Interviewer: The target is a PadR family transcriptional regulator from a Candidatus Aminicenantes bacterium.

Target sequence: MDRILTRAEEFLLLAVLKLGDNAYPVSIFDEIGKATGSSWTLGAIYFPLQRLEEKGLLTSVLGDPTSERGGKSRRYYRITGSGLEALSAARRAQDNMWHGVEWARTK

Starting binder: HPVDEAAFERELARVVREVQRIFGVSSEQDPNVLEGARFFRELVYKGGLPPKEAADIVLDFMELLARR

Predicted starting complex, target first:
Amino acid sequence: MDRILTRAEEFLLLAVLKLGDNAYPVSIFDEIGKATGSSWTLGAIYFPLQRLEEKGLLTSVLGDPTSERGGKSRRYYRITGSGLEALSAARRAQDNMWHGVEWARTK
Amino acid sequence: HPVDEAAFERELARVVREVQRIFGVSSEQDPNVLEGARFFRELVYKGGLPPKEAADIVLDFMELLARR
Repeated sequence: MDRILTRAEEFLLLAVLKLGDNAYPVSIFDEIGKATGSSWTLGAIYFPLQRLEEKGLLTSVLGDPTSERGGKSRRYYRITGSGLEALSAARRAQDNMWHGVEWARTK
Repeated sequence: HPVDEAAFERELARVVREVQRIFGVSSEQDPNVLEGARFFRELVYKGGLPPKEAADIVLDFMELLARR
């Protein structure tokens, strides 16, 4: 039985999914900052990415350097089928926990 | 997982130099330089990355911060 995704892991998988073929550590950092308004550290992004890949929820490839990036290479991430299944399970669990909750601010 | 010490020192020097250039600062004690160096060491020793890949990640990050 797979463990429940943490909130950070869920956000990382979602950011990778949203970024498509442009998901690398810095773009993932930028996407989460924009979407959540929270300031994350790059270390708080990079090390969970490694762990998610070790679990088979992500894969990565090292892209070729280009002169436009000053010879810098980037590691690009893609979500796997197992990663998509983990996201779907997390969403269903969230929806189940919200079921029947009355939103107090509307009263 | 042995670290290539010559590559480590070379890439650390590159990180320091390039962060100074990106932010237009002359001090190696500038907070951005210190953070870049700290993160570089973390990626190499804790992350197990080759020094060049670690440096490239750090510099991508620093360029993003400087544009904001």

Designer: All structures and binding effects here are model predictions, not experimental findings.

Interviewer: Should the first trial, His1Pro with Val19Thr in the binder, bind worse than the starting design?

Designer: No, it should bind better, and it becomes the working design. Neither the chain's first residue nor position 19, in helix 1, steadily touches the target before or after, so contacts don't explain the gain.

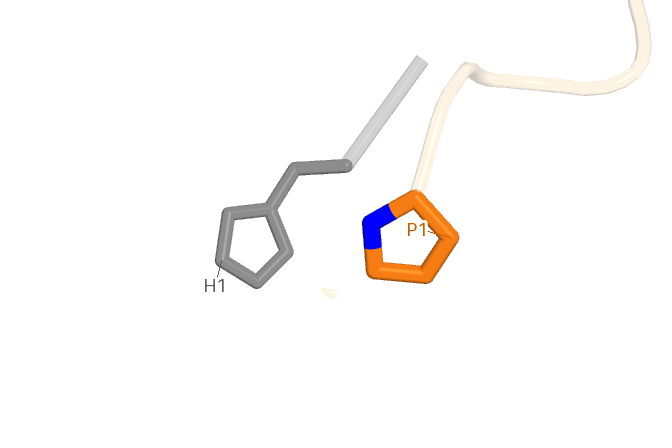
His1Pro, with no target residue near enough to draw; close-ups show old side chains in gray, new ones in orange and target residues in blue. The close-ups each come from a single predicted structure, whose polar contacts are dashed; the text counts only contacts that most of the models share.

Interviewer: Is complex formation favoured or disfavoured by Asn32Leu with Leu49Tyr?

Designer: Disfavoured, in the prediction. Position 32, in helix 2, stays off the interface. In the loop, Tyr49 keeps leucine's contact with target Tyr46 and adds target Gln50, but binder Ile57 loses Tyr46 as helix 2 gains it. The larger ring may disturb the packing there.

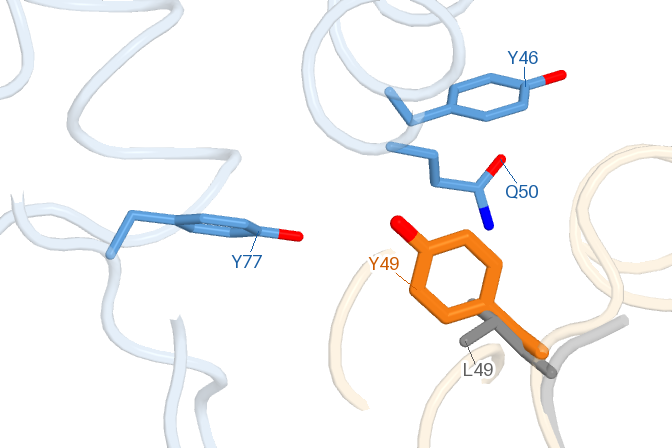
Leu49Tyr with target Tyr46, Gln50 and Tyr77.

Interviewer: Would you expect Glu53Leu with Asp56Gln to loosen the binder's hold?

Designer: Yes, greatly, and no reliable bound arrangement emerges. In helix 3, Glu53 forms a salt bridge with target Arg75, while Asp56 lies against target Lys72 and hydrogen-bonds to Ser73. Removing both negative charges probably suits this basic patch poorly.

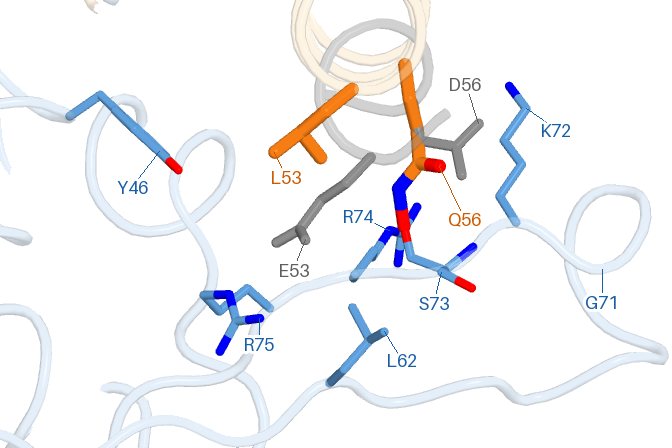
Glu53Leu and Asp56Gln with target Tyr46, Leu62 and Gly71 through Arg75.

Interviewer: Does Glu42Tyr with Asp60Val cost us any binding?

Designer: Yes, the predicted loss is large, and the binder's placement becomes uncertain. Glu42, in helix 2, rests on target Phe47. Asp60, in helix 3, touches target Val26 and pairs with Lys72 and Arg74. Valine cannot form those salt bridges, which may be the trouble.

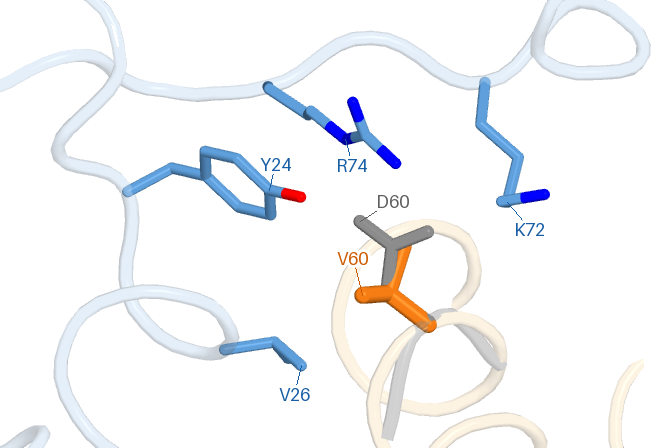
Asp60Val, laid onto the earlier design's pose, with target Tyr24, Val26, Lys72 and Arg74.

Interviewer: What is the expected outcome of Lys46Gln with Leu49Pro?

Designer: Probably improved binding, and both mutations join the working design. Gln46, in helix 2, still meets target Phe47, and Pro49 still meets target Tyr46. Binder Leu43 gains Phe47 and Ile57 gains target Pro25 and Leu42, while binder Phe39 and Glu42 lose contacts. Proline may stiffen the loop in a useful shape, but neither mutation can take sole credit.

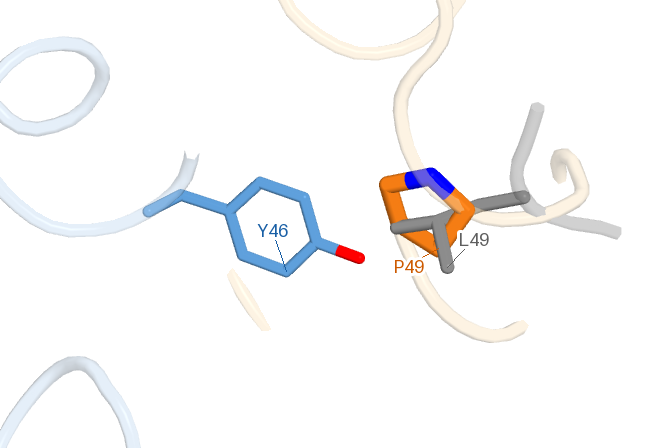
Leu49Pro with target Tyr46.

Interviewer: What does Phe40His with Phe61Ala do to the strength of the complex?

Designer: The model says it weakens it. Position 40, in helix 2, has no lasting target contact either way. Phe61, in helix 3, covers target Phe29 and Leu42, whereas alanine reaches only Leu42, probably leaving hydrophobic surface unfilled. Binder Gly47 also loses its backbone hydrogen bond to target Gln50.

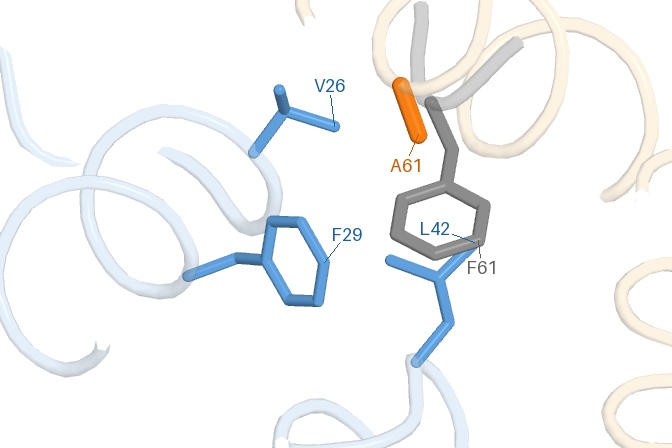
Phe61Ala with target Val26, Phe29 and Leu42.

Interviewer: Should Gly48Phe with Asp60Gln bind worse than the working design?

Designer: Yes, it should be much worse. Loop residue Gly48 only grazes target Tyr46, Phe47 and Gln50. Phenylalanine presses against them, but the neighbouring Gly47 hydrogen bond disappears. Gln60 hydrogen-bonds to target Ser73 and Arg74 in place of aspartate's salt bridges. The new contacts seem a poor exchange.

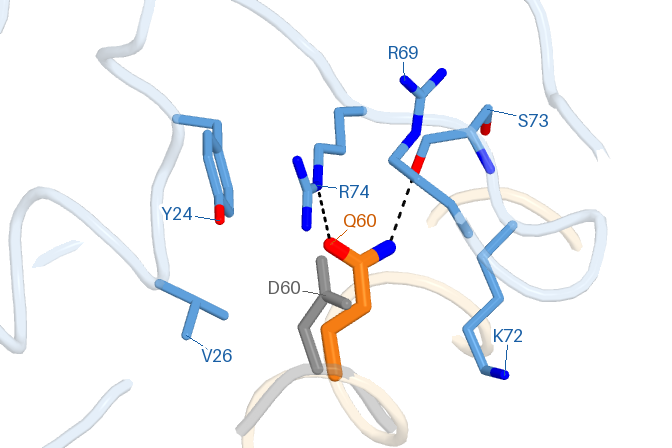
Asp60Gln with target Tyr24, Val26, Arg69, Lys72, Ser73 and Arg74.

Interviewer: Is binding favoured or disfavoured by Gly48Ile with Pro49Met?

Designer: Strongly disfavoured, by prediction. Ile48 has no stable target contact, and Met49 touches target Tyr46 as proline does. That hardly explains so large a drop. Perhaps the loop needs the backbone shapes that glycine and proline allow.

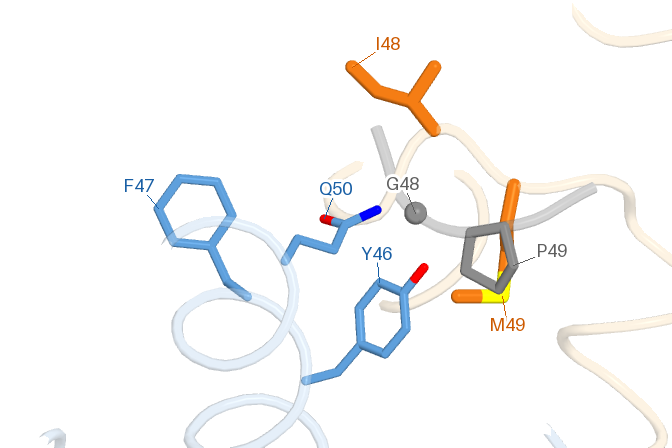
Gly48Ile and Pro49Met with target Tyr46, Phe47 and Gln50.

Interviewer: Would Arg14Gln with Arg68Gly loosen the hold?

Designer: No, the predicted hold is about the same, and the working design stays. Arg14, in helix 1, only brushes target Lys72, and the terminal Arg68 brushes target Phe29. Their replacements lose these marginal contacts, which seem dispensable.

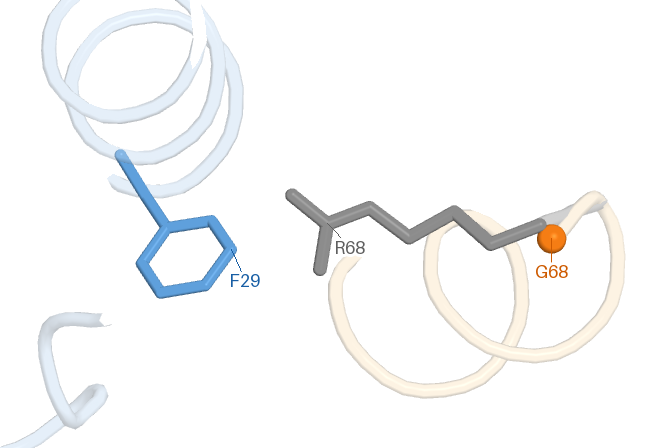
Arg68Gly with target Phe29.

Interviewer: Is there a cost to Glu42Leu with Glu53Asp?

Designer: Yes, a large computed loss. Binder position 42 remains at the fringe, near target Phe47. Asp53 keeps the contact with target Leu62 and the salt bridge to Arg75, but no longer packs against that arginine. The binder's loop also loses its bond to target Gln50 and Pro49's contact with Tyr46. Side-chain length may matter as well as charge.

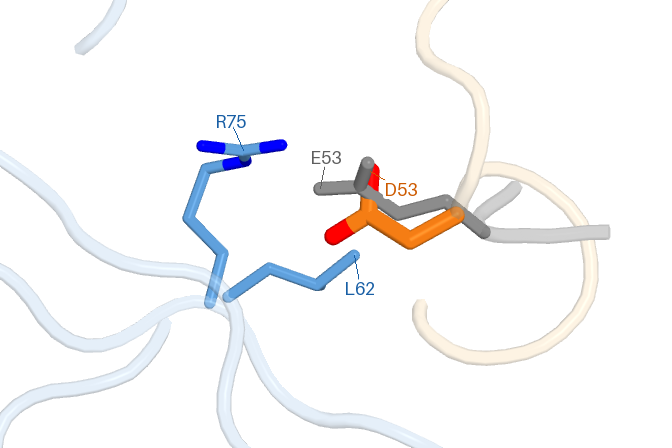
Glu53Asp with target Leu62 and Arg75.

Interviewer: What do you expect from Glu42Tyr with Ile57Leu?

Designer: Probably unchanged binding, so neither is carried forward. Tyr42 settles against target Phe47, and Leu57, in helix 3, keeps isoleucine's contacts with target Pro25, Leu42 and Tyr46. A similar hydrophobic residue seems acceptable there. Tolerance of Tyr42 here also points to Asp60Val in the earlier loss, though the working design has since changed.

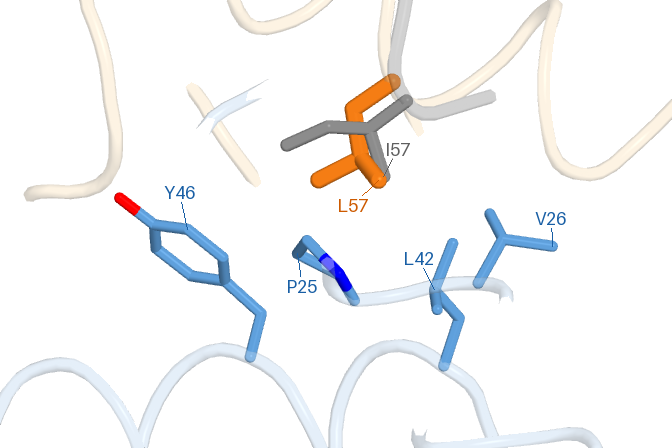
Ile57Leu with target Pro25, Val26, Leu42 and Tyr46.

Interviewer: How does Asp56His with Leu64Glu affect the complex?

Designer: It is predicted to weaken it greatly. His56 loses aspartate's contacts with target Lys72 and Ser73. Leu64, in helix 3, lies on target Val26, Phe29 and Asp30; glutamate keeps only Val26 and pairs with Arg69 and Arg74. The binder shifts, breaking Glu53's bridge to target Arg75. A negative charge probably fits badly beside Phe29 and Asp30.

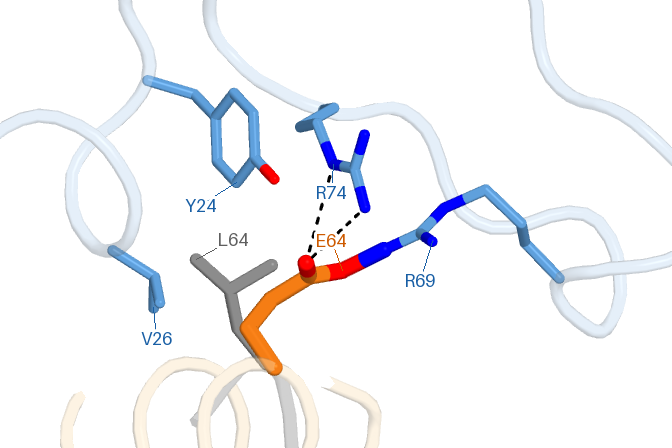
Leu64Glu, with the old binder laid onto the new pose, near target Tyr24, Val26, Arg69 and Arg74.

Interviewer: Should Glu53Asp with Ile57Thr bind worse than the working design?

Designer: Yes, far worse in the model. This time Asp53 holds neither target Arg75 nor Leu62. The smaller, more polar Thr57 keeps target Leu42 and Tyr46 but loses Pro25, and Gly47's hydrogen bond goes. Both Asp53 variants fare badly, which suggests glutamate's reach is useful.

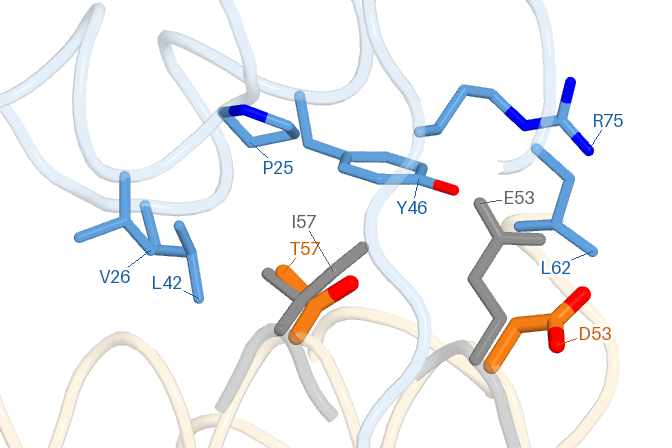
Glu53Asp and Ile57Thr with target Pro25, Val26, Leu42, Tyr46, Leu62 and Arg75.

Interviewer: Do Pro49Glu and Asp60Asn favour or disfavour the complex?

Designer: They are predicted to disfavour it heavily, leaving no trustworthy docking. Glutamate puts a charge where proline meets target Tyr46. Asparagine keeps aspartate's size but lacks the charge that pairs with target Lys72 and Arg74. Valine, glutamine and asparagine at 60 all accompany large losses, so that charge probably matters.

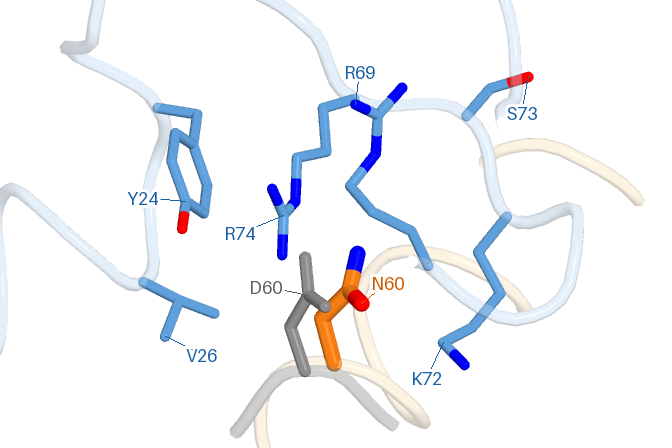
Asp60Asn with target Tyr24, Val26, Arg69, Lys72, Ser73 and Arg74.

Interviewer: Would you expect Phe61Ile with Leu64Gln to loosen the hold?

Designer: Yes, I would expect it to loosen a great deal. Ile61 touches target Leu42 and Tyr46, and Gln64 touches Val26 and Arg74, but both abandon Phe29. The binder moves, losing its links to target Gln50 and Arg75. Covering Phe29 with hydrophobic side chains may help keep it seated.

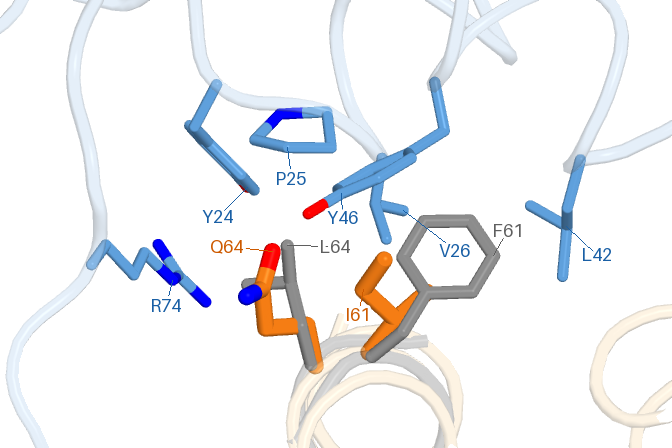
Phe61Ile and Leu64Gln, with the old binder laid onto the new pose, near target Tyr24, Pro25, Val26, Leu42, Tyr46 and Arg74.

Interviewer: Does Pro49Ala with Val58Phe cost us anything?

Designer: Yes, much of the predicted binding. Ala49 still meets target Tyr46. Val58, in helix 3, skims target Leu42, while phenylalanine finds no regular partner. Binder Leu43 and Gln46 come away from the target's Tyr46 and Phe47 patch. A looser loop or added bulk could be displacing helix 2.

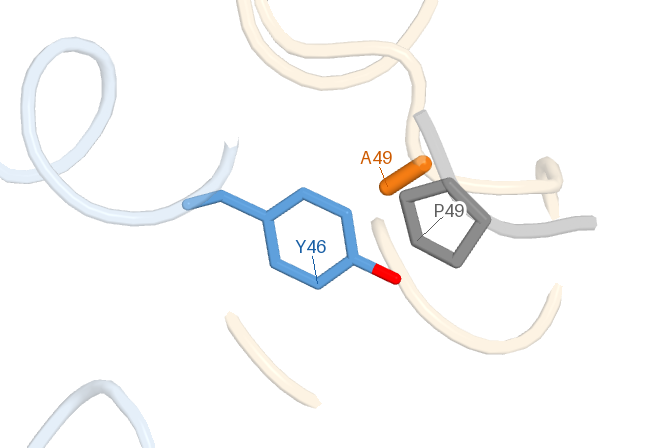
Pro49Ala with target Tyr46.

Interviewer: What is the likely outcome of Leu43Trp with Asp56Gly?

Designer: Probably diminished binding. Trp43, in helix 2, sits on target Tyr46 and Phe47 as leucine does, but binder Gln46 loses Phe47 and Gly47 loses Gln50. Gly56 gives up the hydrogen bond to target Ser73 and scarcely reaches Lys72. Crowding or the missing aspartate could each contribute.

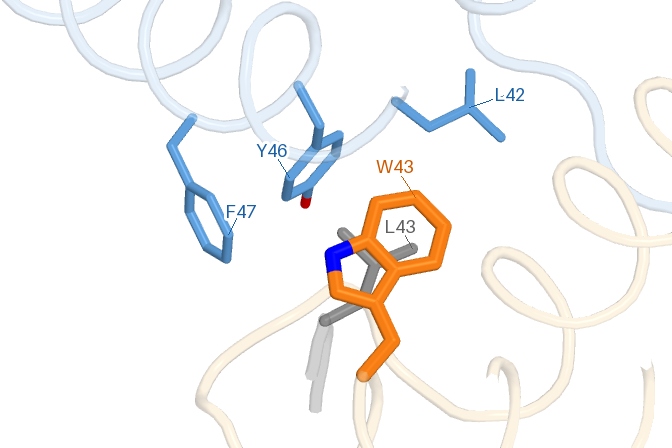
Leu43Trp with target Leu42, Tyr46 and Phe47.

Interviewer: What does Pro49Trp with Leu59Trp do to the complex?

Designer: It weakens it, as modelled. Trp49 leaves target Tyr46 for Arg75, while Trp59, in helix 3, leans on target Lys72, which leucine only brushes. Binder Leu43 and Gln46 lose target Phe47, and Ile57 loses Tyr46. The big rings seem to add peripheral contacts at the expense of central ones.

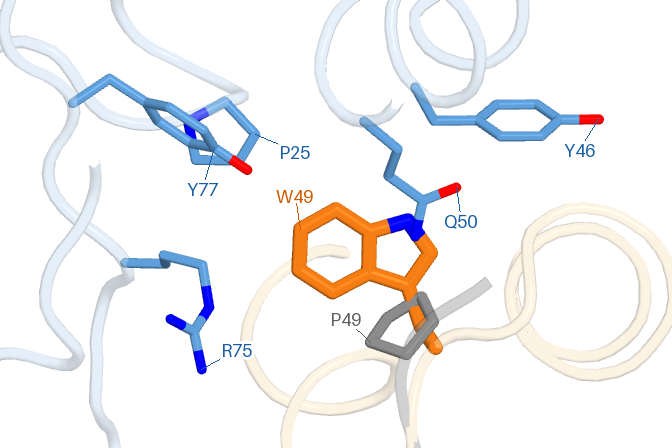
Pro49Trp with target Pro25, Tyr46, Gln50, Arg75 and Tyr77.

Interviewer: Which design comes out best overall?

Designer: The one carrying His1Pro, Val19Thr, Lys46Gln and Leu49Pro. It is predicted to bind far better than the start, with a confidently modelled interface.

Final binder: PPVDEAAFERELARVVRETQRIFGVSSEQDPNVLEGARFFRELVYQGGPPPKEAADIVLDFMELLARR

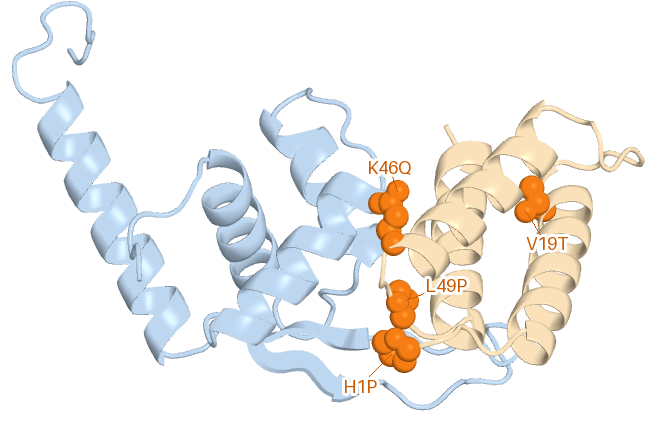
The final complex, with the target pale blue, the binder pale orange and side chains that differ from the start as orange spheres.

Interviewer: What does this target want from a binder?

Designer: The predictions favor hydrophobic packing beside well-placed negative charges, although paired mutations leave each position's share an inference. Binder Leu43 covers target Tyr46 and Phe47, with Gln46 also on Phe47. Isoleucine or leucine at 57 fits target Pro25, Leu42 and Tyr46, while Phe61 and Leu64 cover Phe29. The favored loop is Gly47, Gly48 and Pro49, bonding through its backbone to target Gln50 and resting on Tyr46.

Along helix 3, the predictions favor Glu53 for target Arg75, Asp56 for Lys72 and Ser73, and Asp60 for Lys72 and Arg74. Binder Glu63 also pairs with Lys72, and Lys52 bonds to target Gly71, though neither is varied. The changes to avoid are neutralising the acids at 53, 56 and 60, shortening Glu53, putting small or polar residues at 57, 61 or 64, and adding bulk to the loop.